A nanobody against a WYL domain-containing protein

We start with a 125-residue nanobody that rests its three CDR loops across helices, a strand and loops of its target, a WYL domain-containing protein from Oscillospiraceae. Every structure and binding effect here comes from computation, not measurement.

The target: MEHEYSKREVCSPQIPQKELKFDDYFSTDIIHLKAIFPKSEKYRLIEEFGIDCYYVTDDGNLLFEWDFASYSNMQSWVFSFGDKVIVLEPLKLCKNRKQQAENIAKKETEYDI

The starting nanobody: QVQLVESGGGSVQAGGSLRLSCAASGSVYTIFYMGWFRQAPGKEREGVAALRVGSSGTYYADSVKGRFTVSLDNAKNTVYLQMNSLKPEDTALYYCAATTRYTDDVLDPSKYAYWGQGTQVTVSA

Predicted complex (target, then binder):
């Protein structure tokens, strides 16, 4: 099914097994981030998480995966990258980022030009 | 990269109290657990207390339950260990530690990647 991470559809909600019942193994306590970063962010990711945090995609981008303890910490960390990052999972974060971008754009438009 | 700086160690008589502090800096959003570990002379380093960042989950060694409390000030990125009813056997070098990884063994020192330099706690009879 998946040959290389670079061939995956960006922002695809590819949850390979919906049959996974919630229990302690798939703990909703653990917040899994899956995101695409440009190669220019490689140094920062390695410095913060080590080499195990990403795979290099065919187009040279970085497919990042990591488990976070705190949704708010994950969200703050992701937001520090601005528009450089593309969030694939969790869906809630994708939606939050989209809403915030729309709100920011609306505010900039509302101020007297 | 996470840097940890402990403070608050000292000498106290049995039955007394101390509060240790550990300030975290650097990649603080990536921390999963923060914990306190101790090593007495001639003994192995052992887990004392820990917490999961962003939740109410706390973990204690049996020897300190009811006497020690671990807490986090998220705004200061500082974890505390309130130590009450201190005993001479609590005498040790106390270390703050952090990890960015989930573990089932929260009080196992081998699961922690970042360590402070330690602060001495001495409890006299």
């Amino acid at each position: 099914m998946e040959h290389e991470y670079s061939k995956r559809e960006v922002c695809s909600p590819q949850i390979p097994q919906k049959e996974l019942k919630f229990d302690d193994y798939f703990s909703t306590d653990i917040i899994h981030l899956k995101a695409i970063f440009p190669k220019s962010e490689k140094y920062r990711l390695i410095e913060e998480f080590g080499i195990d945090c990403y795979y290099v995609t065919d187009d040279g981008n970085l497919l990042f995966e990591w488990d976070f303890a705190s949704y708010s910490n994950m969200q703050s960390w992701v937001f520090s990258f601005g528009d450089k990052v593309i969030v694939l999972e969790p869906l809630k974060l994708c939606k939050n980022r989209k809403q915030q971008a729309e709100n920011i754009a609306k505010k900039e438009t509302e101020y007297d030009i | 990269q996470v840097q940890l700086v402990e403070s608050g160690g000292g000498s106290v008589q049995a039955g007394g109290s101390l509060r240790l502090s550990c300030a975290a800096s650097g990649s603080v959003y990536t921390i999963f657990y923060m914990g306190w570990f101790r090593q007495a002379p001639g003994k192995e380093r052992e887990g004392v207390a820990a917490l999961r960042v962003g939740s109410s989950g706390t973990y204690y060694a049996d020897s300190v339950k009811g006497r020690f409390t671990v807490s986090l000030d998220n705004a200061k990125n500082t974890v505390y260990l309130q130590m009450n009813s201190l005993k001479p056997e609590d005498t040790a070098l106390y270390y703050c530690a952090a990890t960015t990884r989930y573990t089932d063994d929260v009080l196992d020192p081998s699961k922690y990647a970042y360590w402070g330099q330690g602060t001495q706690v001495t409890v006299s009879a």

Numbering runs sequentially along each chain, not by an antibody scheme. In CDR1, Y29 lies against target N73, S76 and W77, T30 against target F49, and F32 across target D67, F68 and A69. In CDR2, R52 hydrogen-bonds to the target backbone at D29 and A69. In CDR3, T100 makes a backbone hydrogen bond with target W66, R101 forms a salt bridge with target D52, and Y102 leans on target I30. Mutations always refer to the nanobody, and each candidate is built on the best design so far, the parent.

Predicted affinity after I31K/F32M/Y102G stands far below the parent's. Binder I31 only grazes the target, but the other two mutations remove rings from the interface, and no reliable pose remains. Lost packing is a plausible cause, though we cannot divide the blame.

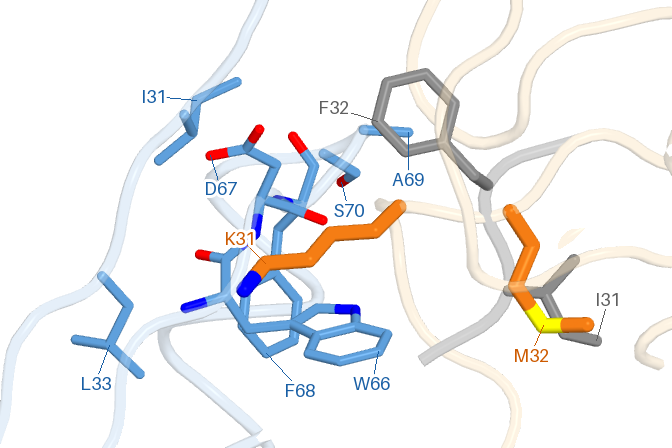
I31K and F32M overlaid on the parent's pose, with old side chains gray, new ones orange, and target residues, including D67, F68 and A69, blue. These views use one predicted model apiece and draw its polar contacts as dashes; a bond that most other predictions lack is treated as absent in the text.

With F32L/V53L, the binder is likely much looser than the parent. Leucine keeps both sites hydrophobic, yet the complex cannot be placed with confidence. Since binder V53 hardly reaches the target, suspicion falls on losing the flat ring of F32.

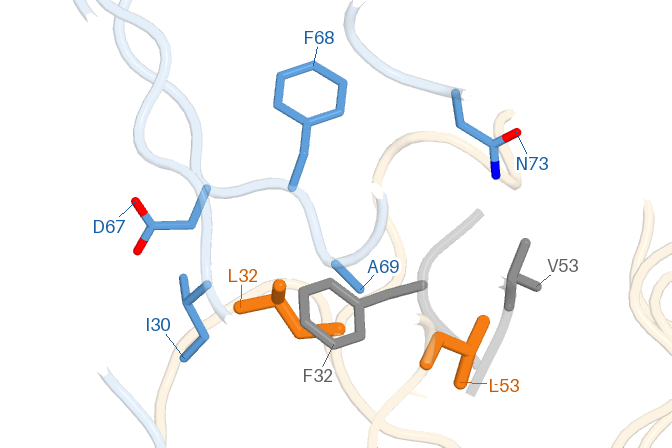
F32L and V53L beside target D67, F68, A69 and N73.

Carrying I31M/T100M/R101M, the binder is predicted to be severely impaired. No convincing pose emerges. Methionine cannot replace the charge that R101 offers target D52, which may be part of the reason.

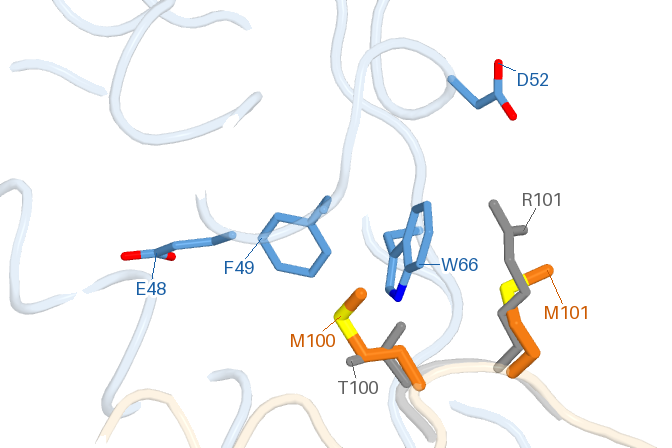
T100M and R101M on the parent's pose, near target F49, D52 and W66.

Checked in silico, S55G/T100P/A113K looks like an upgrade. Proline keeps the backbone hydrogen bond to target W66 and adds packing against target F49, perhaps also stiffening CDR3. Lysine reaches the target backbone at E47 and E48, where alanine made no lasting contact, while position 55 stays off the interface. Nearby, binder T30 gains a hydrogen bond to target E48. All three mutations go into the new parent.

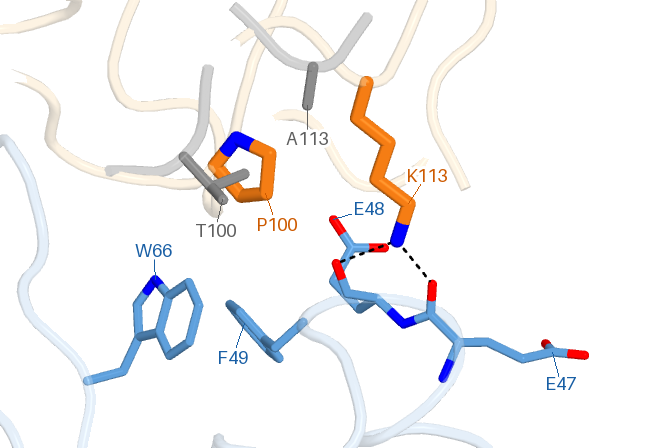
T100P and A113K with target E47, E48, F49 and W66.

Computed affinity after R52I/R101V/K113S falls far below this new parent's. Three positive side chains disappear, all hydrogen-bond donors to the target backbone and one also the partner of target D52. On such an acidic surface, that may explain why no dependable pose is found.

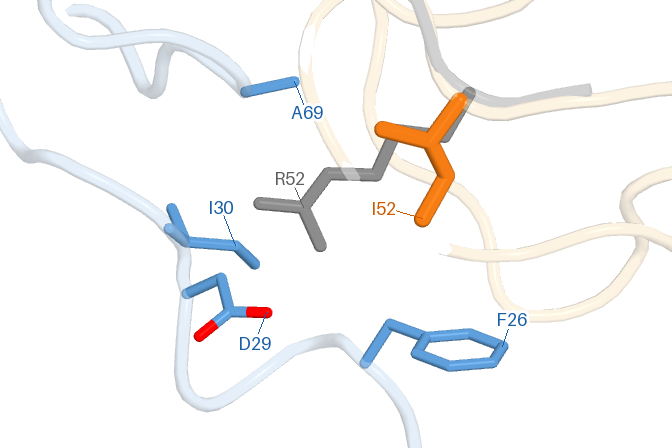
R52I near target F26, D29, I30 and A69.

Y29F/R101E/Y114R likely gives a much looser binder. The parent's Y114 hydrogen-bonds to target E48, and its R101 pairs with target D52. Glutamate would face that aspartate with a like charge, but without a trustworthy pose, repulsion is only an inference.

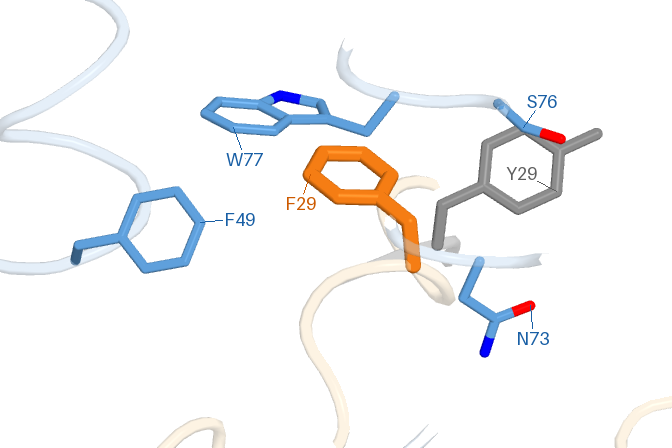
Y29F among target F49, N73, S76 and W77.

Carrying T30G/R52L/P100S, the nanobody is greatly impaired in modelled binding. Its placement becomes uncertain. Binder T30 and P100 both press on target F49, so shrinking them plausibly uncovers that ring, while leucine cannot supply the hydrogen bonds of R52.

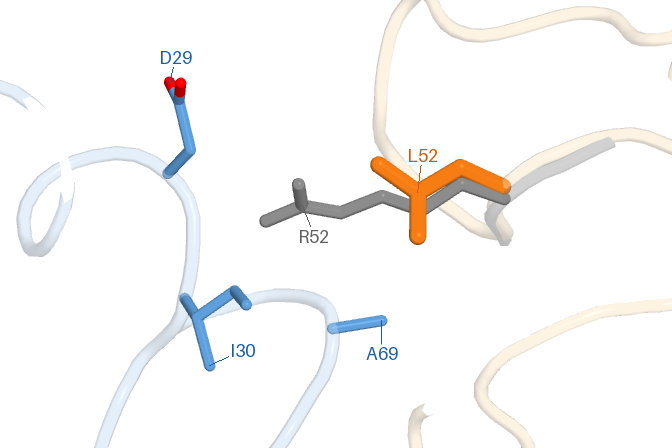
R52L on the parent's pose, beside target D29, I30 and A69.

In silico, Y29F/F32V looks like a large downgrade. One mutation removes a hydroxyl beside the target helix bearing W77. The other leaves a short, branched side chain where a ring spanned target I30 and D67 through A69. With no firm pose, either could be responsible.

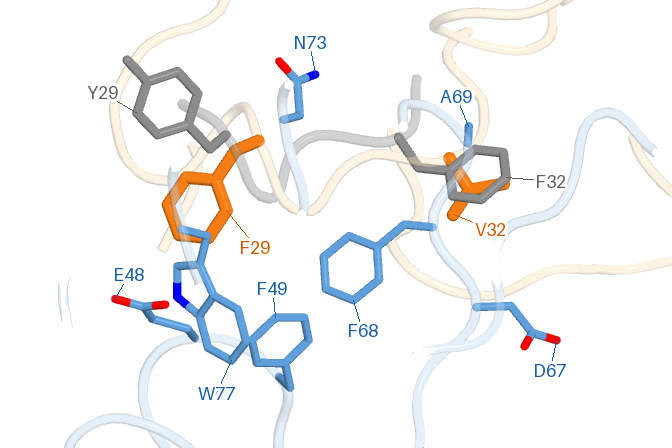
Y29F and F32V with target D67, F68, A69, N73 and W77.

Expected affinity after Y29F/R52L/V53T stands far below the parent's. Binder F32 and R101 are intact, yet no credible pose results. Losing the bonds from R52 to the target backbone may matter, but the subtler changes near target N73 are not cleared.

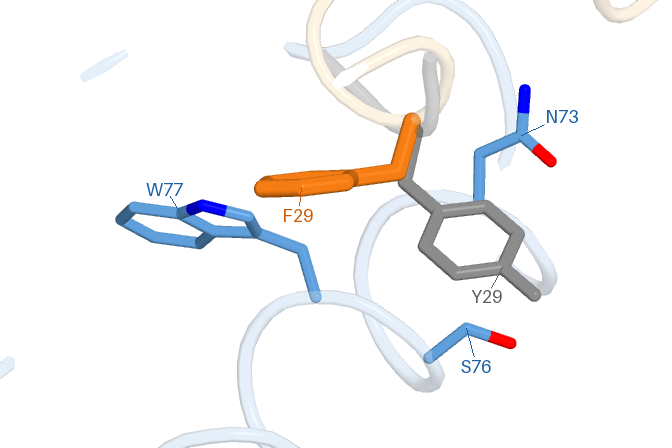
Y29F on the parent's pose, against target N73, S76 and W77.

The candidate V53Q/P100M is likely looser than the parent. Glutamine, like valine, only brushes the target. Methionine touches target F49 and W66 but loses the backbone hydrogen bond to W66, and binder T30 lets go of target W77 and its bond to E48. This suggests that hydrophobic bulk cannot stand in for loop geometry.

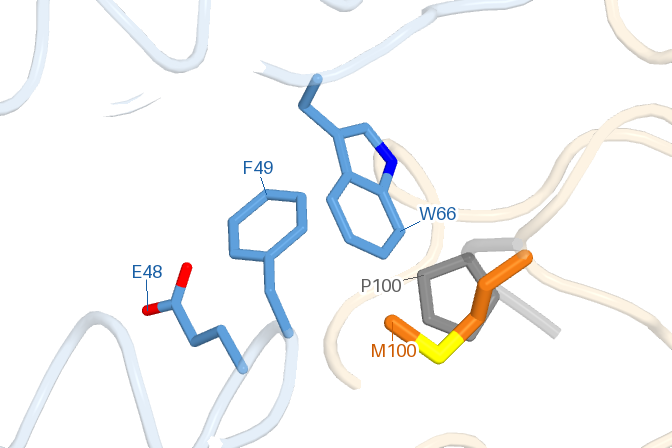
P100M beside target E48, F49 and W66.

Carrying V28N/F32L, the binder is expected to be badly impaired. Its V28 is peripheral, just skimming target N73, whereas F32 is central. Again a leucine at 32 comes with an unresolved pose, which strengthens the case for the ring without isolating it.

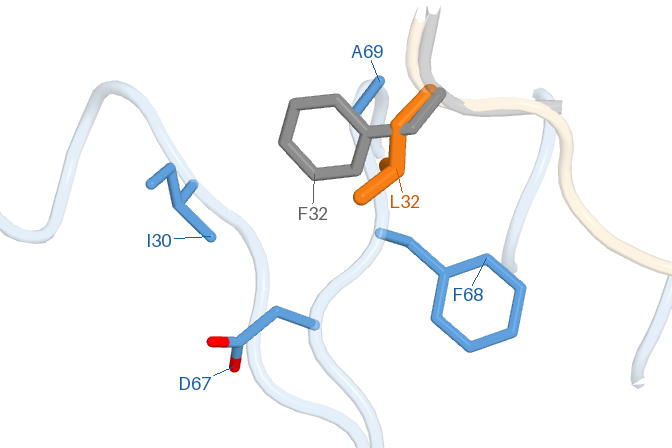
F32L on the parent's pose, with target I30, D67, F68 and A69.

Checked computationally, R101Y/Y102H looks like a downgrade. Histidine keeps the contact with target I30 and adds a hydrogen bond to target D67. Tyrosine at 101 still lies on target W66, but gives up the salt bridge to D52 and the bond to the F49 backbone. Hydrogen bonds to target E48 also go, and the losses apparently outweigh the gain.

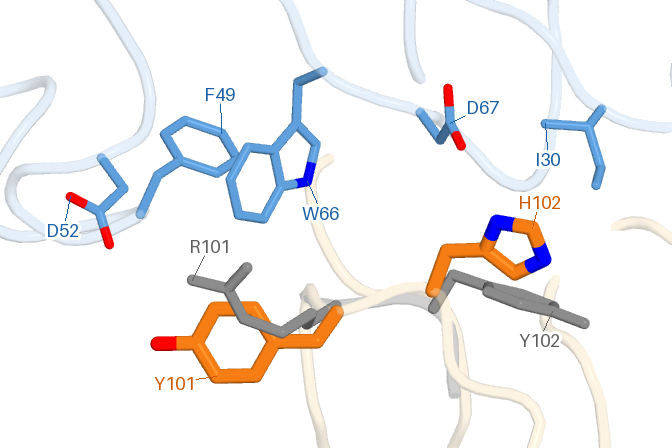
R101Y and Y102H with target I30, D52, W66 and D67.

Predicted affinity after F32I/R52S lies far below the parent's. Both original side chains meet the target around A69, so replacing them together probably strips that patch of packing and hydrogen bonds at once. No reliable pose is available to confirm it.

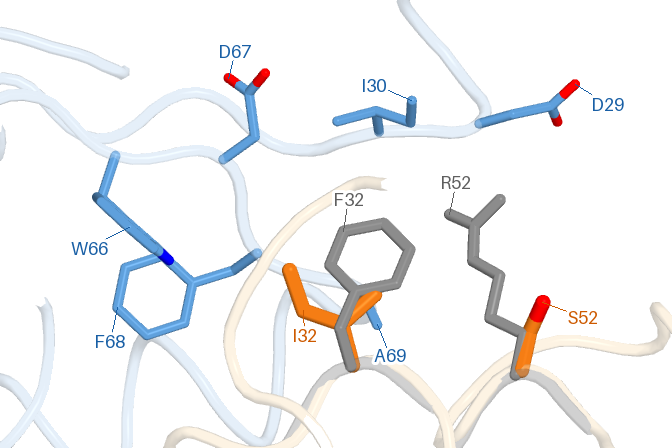
F32I and R52S on the parent's pose, near target D29, I30, F68 and A69.

With S27Q/Y29W/P100V, binding is likely looser. Glutamine trades serine's hydrogen bond to target E48 for packing, and tryptophan bonds to E48 but leaves target S76. Valine touches target W66, yet loses both its backbone bond and the contact with target F49. Binder T30 loosens as it did alongside P100M, hinting that proline supports its neighbours.

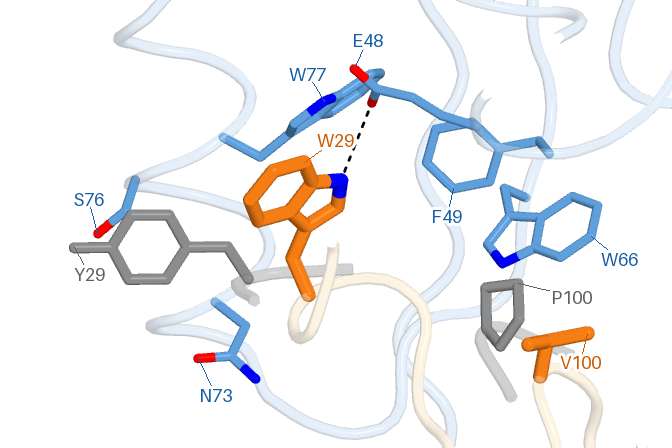
Y29W and P100V among target E48, F49, W66, N73 and W77.

Carrying Y102R/V106A, the nanobody is improved in predicted binding. Where tyrosine simply leaned on target I30, arginine also forms a salt bridge with target D67, bonds to the D24 backbone and touches L20. Binder R52 gives up its bonds to the target backbone. Position 106 makes no steady contact either way, so arginine is the likelier contributor. Both mutations carry forward.

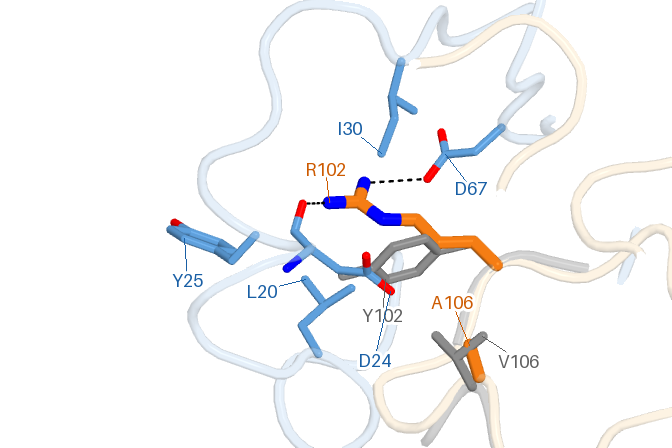
Y102R and V106A, with the parent laid onto the new pose, and target L20, D24, I30 and D67.

In silico, Y29L/R52I/G57D looks like an upgrade. Leucine covers the same target residues as tyrosine, N73, S76 and W77. In the parent, R52 now bonds to target S27 and pairs with target D29; isoleucine instead nestles against target F26 and T28. Aspartate, where glycine made no steady contact, hydrogen-bonds to the backbone and side chains of target S27 and T28. R52I appeared earlier in a much weaker candidate, so context seems to matter: here binder R101 and K113 remain, and D57 may take over the polar work.

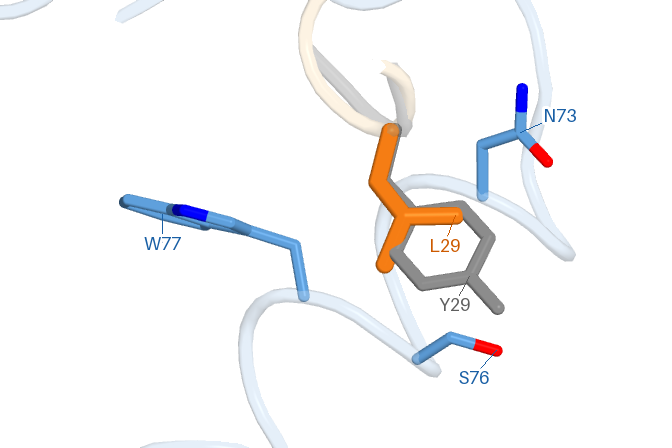
Y29L against target N73, S76 and W77.

That candidate is the best overall. It carries Y29L/R52I/S55G/G57D/T100P/Y102R/V106A/A113K, has a confidently modelled interface, and is predicted to bind far better than the start.

Its sequence: QVQLVESGGGSVQAGGSLRLSCAASGSVLTIFYMGWFRQAPGKEREGVAALIVGGSDTYYADSVKGRFTVSLDNAKNTVYLQMNSLKPEDTALYYCAATPRRTDDALDPSKYKYWGQGTQVTVSA

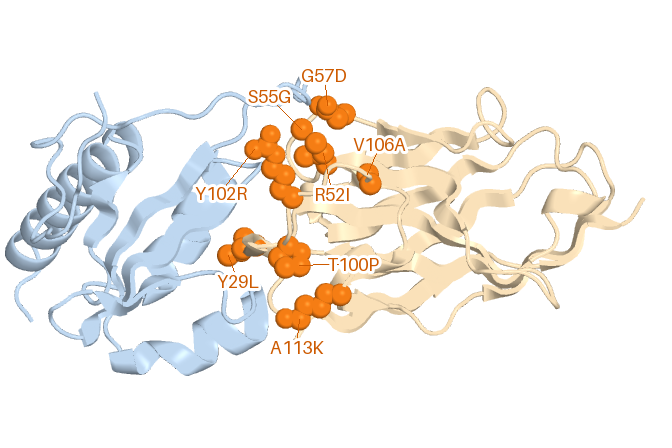
The whole final complex, target pale blue and nanobody pale orange, with side chains that differ from the start as orange spheres.

So what does this target want? Mutations always came in groups, so our reading of each position is an inference. The predictions favor a packed centre: a phenylalanine at binder position 32 over target D67 through A69, with binder T30 and P100 against target F49 and the backbone bond to W66 preserved. At binder position 29, leucine suffices.

Around that centre, they favor long, positive CDR3 side chains: R101 for target D52, R102 for target D67, and K113 for the target backbone at E47 and E48, with binder Y114 also bonding to E48. In CDR2, they favor a hydrophobic I52 together with a hydrogen-bonding D57 along the target loop from F26 to T28.

They disfavor candidates that make binder position 32 aliphatic, remove or reverse the charge at 101, swap the proline at 100 for serine, methionine or valine, or drop R52 without another polar contact to that target loop.